The target was a DivIVA domain-containing protein from a Candidatus Moranbacteria bacterium, possibly a single domain of it, with this sequence: MMTYDIDPNRSFEQNIFFEVKRRAHEQGVTDLNEYLDLVTEVIAEKLDDGVLTKHDDLTQLRSDLEHRFSELGDVTDEY

The site was a mostly helical surface with both charged and hydrophobic side chains. The binder was a nanobody (VHH), which began as: QVQLQESGGGLVQAGGSLRLSCTASGRTIGILSMGWFRQAPGKEREFVATVGWYSGSTDYADSVKGRFTISRDNAKNTVYLQMNSLKPEDTAVYYCAAGVLNLDSPDNFDVYWGQGTQVTVSS

Here is the predicted structure of the unmutated complex.
Amino acid sequence: MMTYDIDPNRSFEQNIFFEVKRRAHEQGVTDLNEYLDLVTEVIAEKLDDGVLTKHDDLTQLRSDLEHRFSELGDVTDEY
Amino acid sequence: QVQLQESGGGLVQAGGSLRLSCTASGRTIGILSMGWFRQAPGKEREFVATVGWYSGSTDYADSVKGRFTISRDNAKNTVYLQMNSLKPEDTAVYYCAAGVLNLDSPDNFDVYWGQGTQVTVSS
Repeated sequence: MMTYDIDPNRSFEQNIFFEVKRRAHEQGVTDLNEYLDLVTEVIAEKLDDGVLTKHDDLTQLRSDLEHRFSELGDVTDEY
Repeated sequence: QVQLQESGGGLVQAGGSLRLSCTASGRTIGILSMGWFRQAPGKEREFVATVGWYSGSTDYADSVKGRFTISRDNAKNTVYLQMNSLKPEDTAVYYCAAGVLNLDSPDNFDVYWGQGTQVTVSS
């Protein structure tokens, strides 16, 4: 099995996006501002529990997650 | 954009107890931690206690360990400081503080402060 070094921001991005998508589904979130609030909450949780740190590029992470807002309605990703 | 409102300060005899409260309002999305600092006359502001908003992890200044307890009620956006076995050297203005994630700011982190509440411990 081949293992690649994972960009830390990309690894956190995937975990955070999955959690945000799950919460958005549970809460019926379809608005960008509400989505970005969920992003902020999840990042804050990850900072508080030490998964993310202040040394991570949080600005880039937030930007990448914002660009994925359109994926919230894609039910084909669930399996 | 976060407002902090403190209550519970006052005058108390040495050996007594007080409980401080601080409620956050406004845009409370992104609160990472809340805590208490204090400033005695003629001294620098010093750390007292903090609690992680999601983890519940606590930390205390050595001078208050065993006497003060910080707790939070996430549903009320409120943090409490139970102060027992008070000493005259605990006399200070106590400030509530909140550390907040702000992904729109250059530093990504903001700190908000309350107006302070006076605690006076008489001998």

All structures and changes in binding described here were computational predictions, not experimental observations. Residues are numbered sequentially along each chain, without an antibody numbering scheme.

In the starting design, all three of the binder's variable loops met the target. From CDR1, Arg27 formed a salt bridge with target Asp37, Ile29 lay against Asp37 and Thr40, and Leu32 against Ala44 and Leu47. From CDR2, Trp53, Tyr54 and Ser55 made backbone hydrogen bonds to target Asp48. CDR3 supplied the hydrophobic Leu101, Leu103 and Phe109, along with polar contacts from Asp104 and Asn108. Each candidate was made from the running best and compared with it.

The first candidate, L101I in CDR3, was a poorer predicted binder than the starting design. Leucine and isoleucine both rested on target Ile43, Ala44 and Leu47, so the contacts did not explain the difference. Isoleucine branches closer to the backbone and may have fitted the same surface less comfortably.

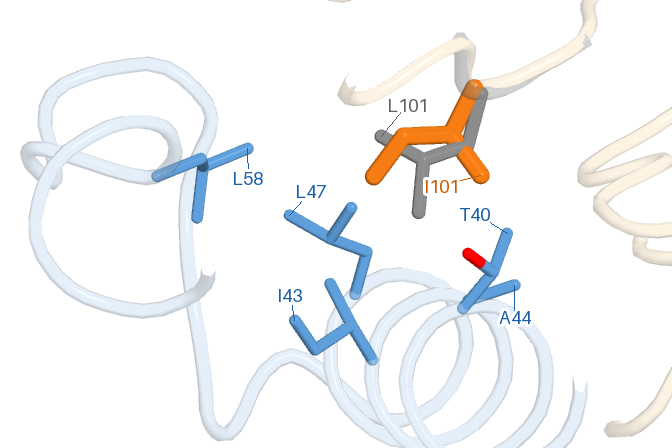
L101I is shown with target Thr40, Ile43, Ala44, Leu47 and Leu58, with the old side chain in gray, the new one in orange and target residues in blue. Only one of the repeated predictions is pictured each time, with dashes for its possible hydrogen bonds; a bond that most other predictions lack is treated as absent in the text.

The CDR1 mutation R27E ranked lower. Arg27 had paired with target Asp37, whereas the glutamate could not be placed with confidence. Repulsion between two negative side chains was a plausible cause, although a charge reversal alone cannot separate the cost of losing an attraction from that of adding a repulsion.

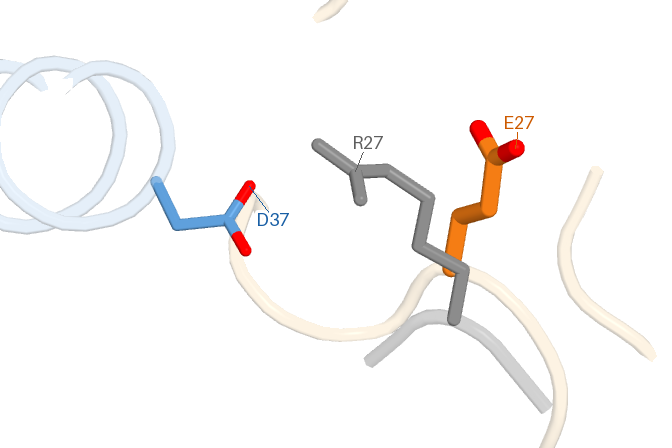
R27E is shown beside target Asp37.

With N108D in CDR3, predicted affinity decreased. Asn108 had touched target Leu58 and hydrogen-bonded to Thr59, but the aspartate had no reliable modelled position. It is nearly the same shape as asparagine, so its negative charge or its lack of a side-chain hydrogen-bond donor may have been responsible.

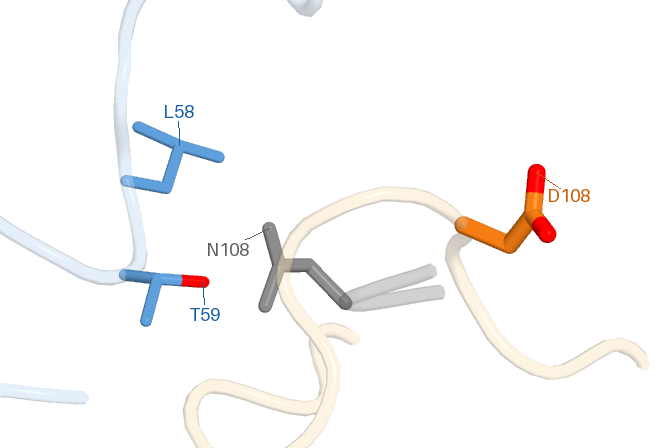
N108D, laid onto the earlier design's pose, is shown with target Leu58 and Thr59.

G99D, also in CDR3, was computed to be favorable and became the running best. Neither glycine nor aspartate made a consistent target contact in this comparison, and binder Asn108 lost its packing against target Leu58. The contacts therefore left the gain unexplained, though replacing a flexible glycine can restrict the shapes a loop adopts.

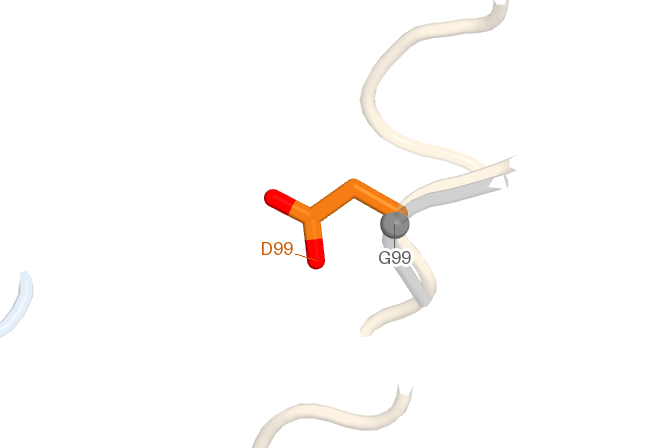
G99D is shown with no target residue close enough to be drawn.

Y54F in CDR2 left predicted affinity about the same and was not kept. Phenylalanine preserved the packing against target Ala44, Glu45 and Asp48 and the backbone hydrogen bond to Asp48, while binder Asn108 regained contact with target Leu58. The tyrosine hydroxyl, the only group removed, seemed to contribute little.

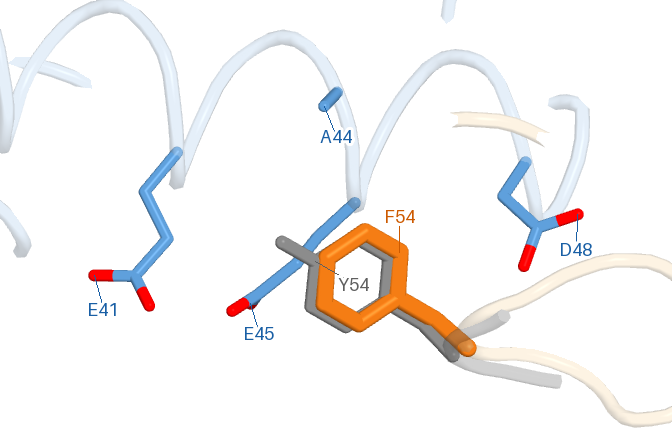
Y54F is shown with target Glu41, Ala44, Glu45 and Asp48.

The R27S candidate ranked about level with the running best, which stayed in place. Serine gave up the salt bridge to target Asp37 and found no lasting contact instead. The bridge thus appeared dispensable, suggesting that R27E had suffered from the negative charge it introduced. Surface salt bridges often yield little because water already solvates both partners well.

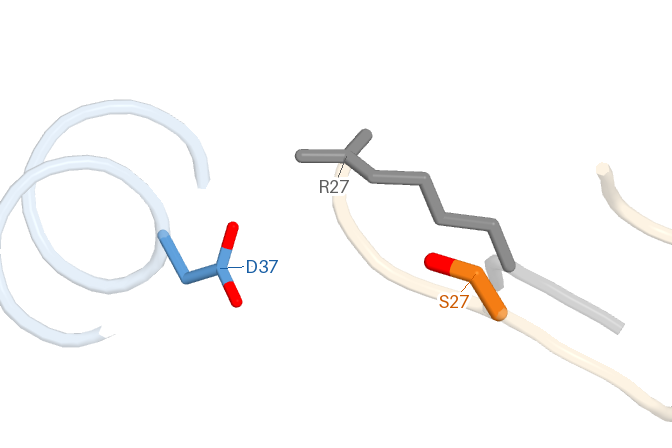
R27S is shown beside target Asp37.

L103F in CDR3 gave a better predicted binder and was carried forward with G99D. Leu103 had touched target Thr40 and Arg62, and the larger phenylalanine kept both while also reaching Ile43 and Leu58. Elsewhere, binder Asp104 lost its salt bridge to target Arg62, and binder Ile29 lost a contact with target Glu41. The wider hydrophobic coverage apparently outweighed those losses.

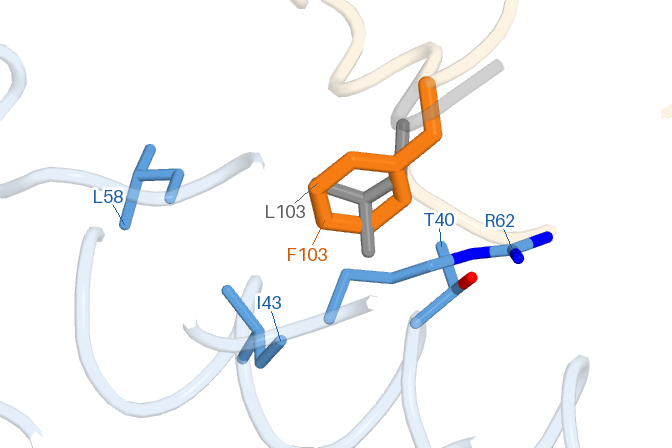
L103F is shown with target Thr40, Ile43, Leu58 and Arg62.

F109E, further along CDR3, was computed to be unfavorable. The phenylalanine had lain against target Leu47, Lys54 and Leu58, whereas glutamate made only a salt bridge with Lys54. Binder Asp99, which paired with that lysine in the running best, lost its bridge, and binder Leu101 lost contact with target Thr40. A new backbone hydrogen bond from binder Phe103 to target Thr59 and renewed packing of binder Asn108 on target Leu58 did not compensate. The likely cost was uncovering two leucines while merely swapping one ion pair for another.

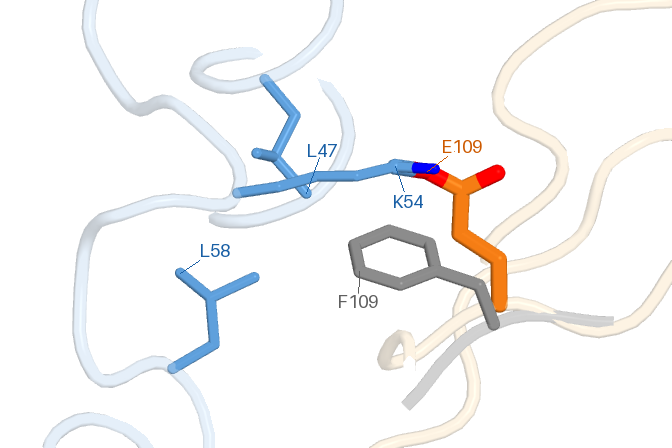
F109E is shown with target Leu47, Lys54 and Leu58.

R27H made no appreciable difference to predicted affinity, so arginine stayed. Histidine only grazed target Asp37 where arginine had formed a salt bridge. As with serine, a largely neutral side chain seemed sufficient here.

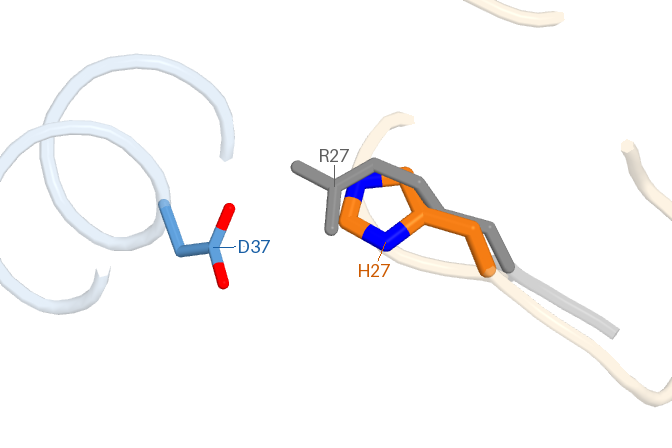
R27H is shown beside target Asp37.

The CDR2 mutation G52Y was computed to be neutral and was not adopted. Glycine had scarcely reached target Asp48, while tyrosine packed against it. There was evidently room for a ring, but extra contact with a charged residue need not pay as burying a hydrophobic one can.

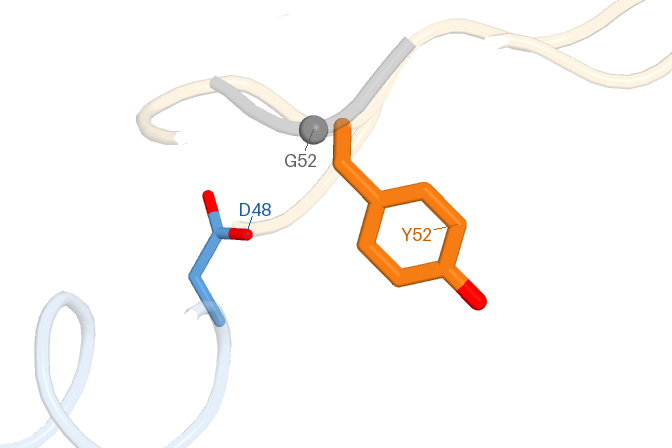
G52Y is shown beside target Asp48.

F109Q ranked lower than the running best. Glutamine held none of the ring's contacts with target Leu47, Lys54 and Leu58. Once again, binder Asp99 lost target Lys54 and binder Leu101 lost target Thr40, while binder Asn108 regained target Leu58. Since a neutral and a charged replacement both fared worse, the missing hydrophobic ring was the simplest shared explanation.

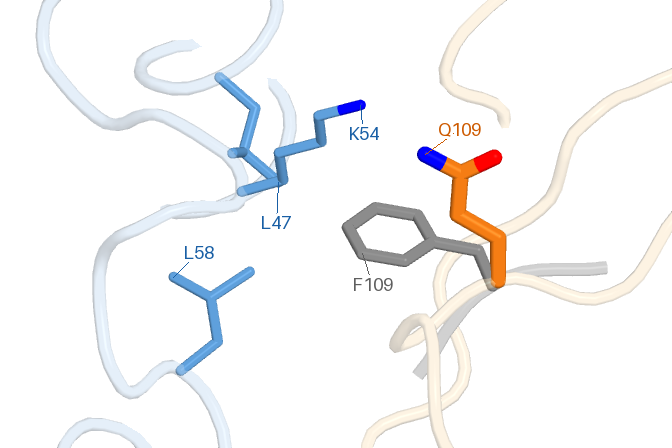
F109Q is shown with target Leu47, Lys54 and Leu58.

With L101G, predicted affinity decreased sharply. In the running best, Leu101 covered target Thr40, Ile43, Ala44 and Leu47, a spacing that puts residues on one face of a helix. Glycine only brushed Thr40. Binder Phe103 picked up a contact with target Leu47, but probably could not fill the gap left in the middle of the interface.

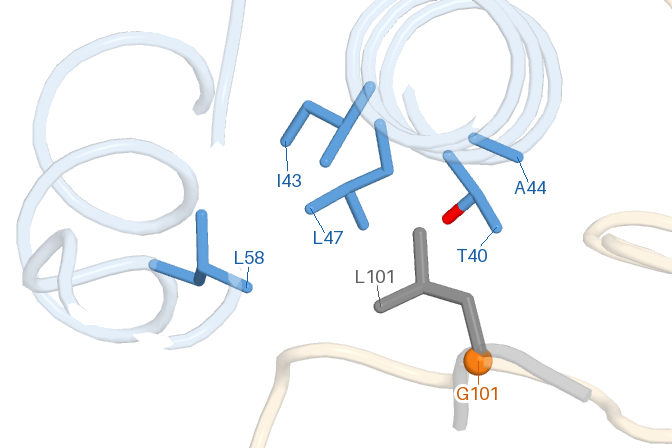
L101G is shown with target Thr40, Ile43, Ala44, Leu47 and Leu58.

The Y54N candidate ranked about the same, and tyrosine was retained. Tyr54 had spread across target Glu41, Ala44, Glu45 and Asp48, while asparagine packed only against Glu45. The backbone hydrogen bond to Asp48 survived, suggesting that the main chain might matter more here than the ring.

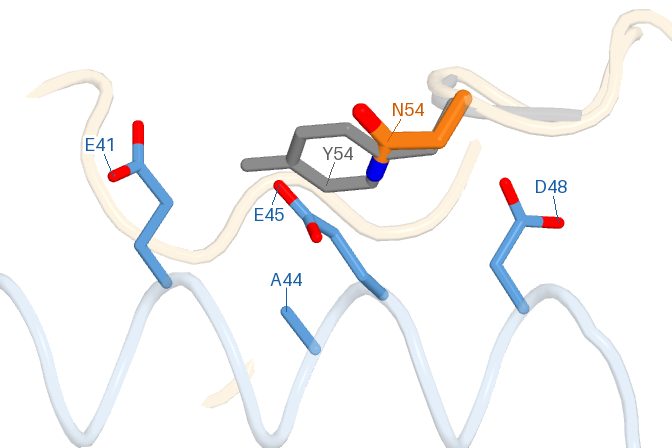
Y54N is shown with target Glu41, Ala44, Glu45 and Asp48.

G30R in CDR1 produced a far poorer predicted binder. Glycine had lightly touched target Thr40 and Ala44, whereas arginine formed a salt bridge with Asp37 and lay against Thr40 and Glu41. Meanwhile, binder Arg27 lost its own bridge to Asp37, and binder Ile29 lost contact with Thr40. That exchange hardly explained so large a drop. The long side chain may have crowded its neighbors, or the loop may have needed a backbone shape that favors glycine.

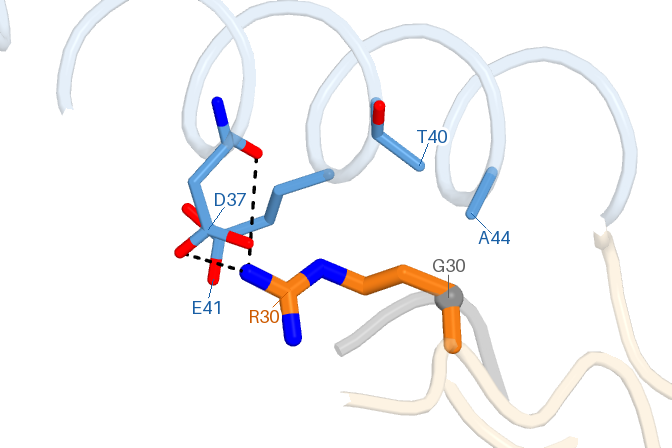
G30R is shown with target Asp37, Thr40, Glu41 and Ala44.

With L32I in CDR1, predicted affinity increased, and the mutation joined G99D+L103F in the running best. Isoleucine kept leucine's contacts with target Ala44 and Leu47 and added Asp48, probably through a closer fit to the helix. The same substitution had ranked lower at binder position 101, so the preferred branching depended on the surroundings.

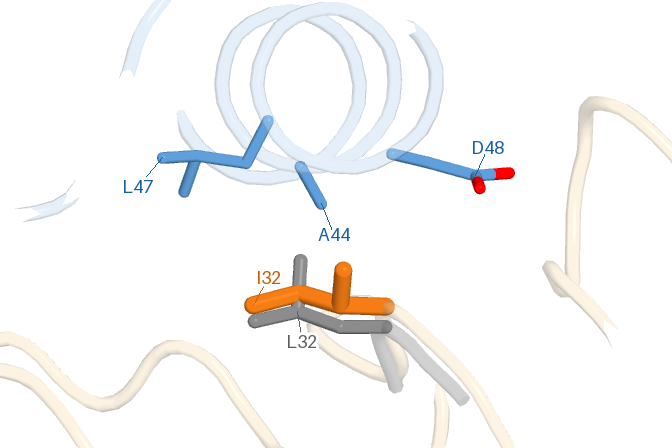
L32I is shown with target Ala44, Leu47 and Asp48.

G52L was computed to be unfavorable. Like glycine, leucine made only marginal contact with target Asp48, but binder Ile32 lost its packing on that residue and binder Ser55 lost a hydrogen bond to it. Size alone was an unlikely cause, since tyrosine had been tolerated. Leucine's branched shape may have disturbed these neighbors in a way that a flat ring did not.

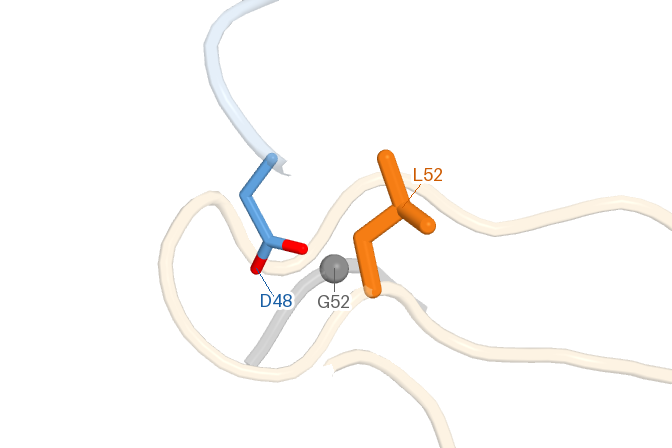
G52L is shown beside target Asp48.

The L101R candidate ranked far lower. Leucine's contacts with target Thr40, Ile43, Ala44 and Leu47 gave way to an arginine whose placement was uncertain. No specific clash could be identified, but a long, charged side chain would be expected to suit this largely nonpolar patch poorly.

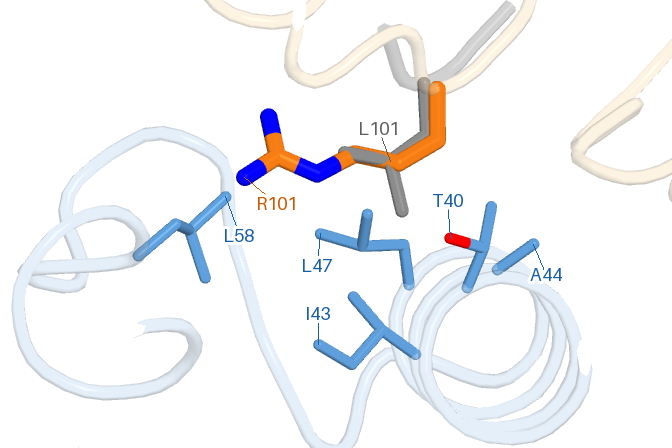
L101R is shown with target Thr40, Ile43, Ala44, Leu47 and Leu58.

Y54H left predicted affinity essentially unchanged and was not kept. Histidine dropped tyrosine's contacts with target Glu41 and Ala44, but still touched Glu45 and Asp48. Like phenylalanine and asparagine, it preserved the backbone hydrogen bond to Asp48.

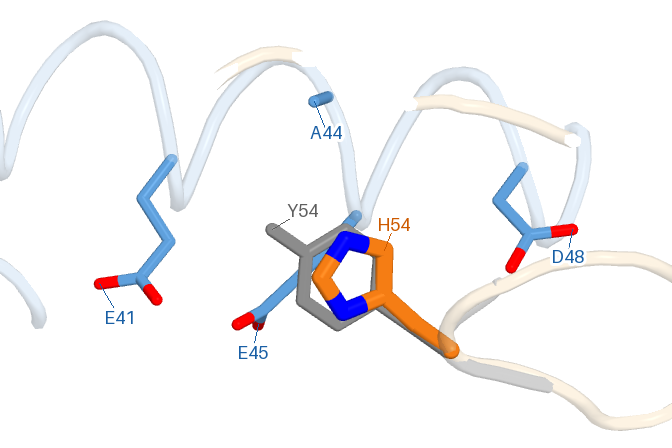
Y54H is shown with target Glu41, Ala44, Glu45 and Asp48.

The best design overall was L32I+G99D+L103F, which ranked far higher than the start and had a confidently predicted interface. Its sequence was: QVQLQESGGGLVQAGGSLRLSCTASGRTIGIISMGWFRQAPGKEREFVATVGWYSGSTDYADSVKGRFTISRDNAKNTVYLQMNSLKPEDTAVYYCAADVLNFDSPDNFDVYWGQGTQVTVSS

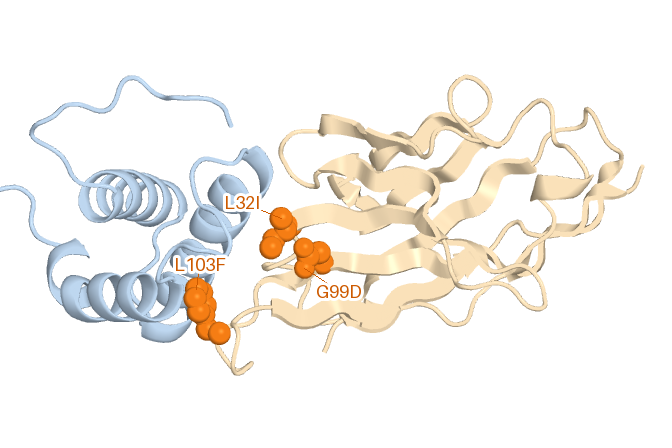
The whole final complex is shown with the target in pale blue, the binder in pale orange and the side chains of L32I+G99D+L103F as orange spheres.

Above all, the predictions favored well-fitted hydrophobic side chains over target Thr40, Ile43, Ala44, Leu47 and Leu58. On the binder, that meant leucine at 101, phenylalanine at 103 and 109, and isoleucine at 32. Around this core, they favored Asn108, hydrogen-bonded to target Thr59, and Asp99, which paired with target Lys54 in the final model. The backbone of binder residues 53 to 55 held target Asp48, while position 54 accepted every side chain tried, and position 27 accepted serine or histidine in place of arginine.

The predictions disfavored removing, rebranching or charging the binder's side chain at 101, making 109 polar, and placing an acidic residue at 27 or 108. They also favored glycine over arginine at 30 and over leucine at 52. New salt bridges did not raise predicted affinity when they displaced existing contacts, whereas extending the packing across the target's hydrophobic patch did.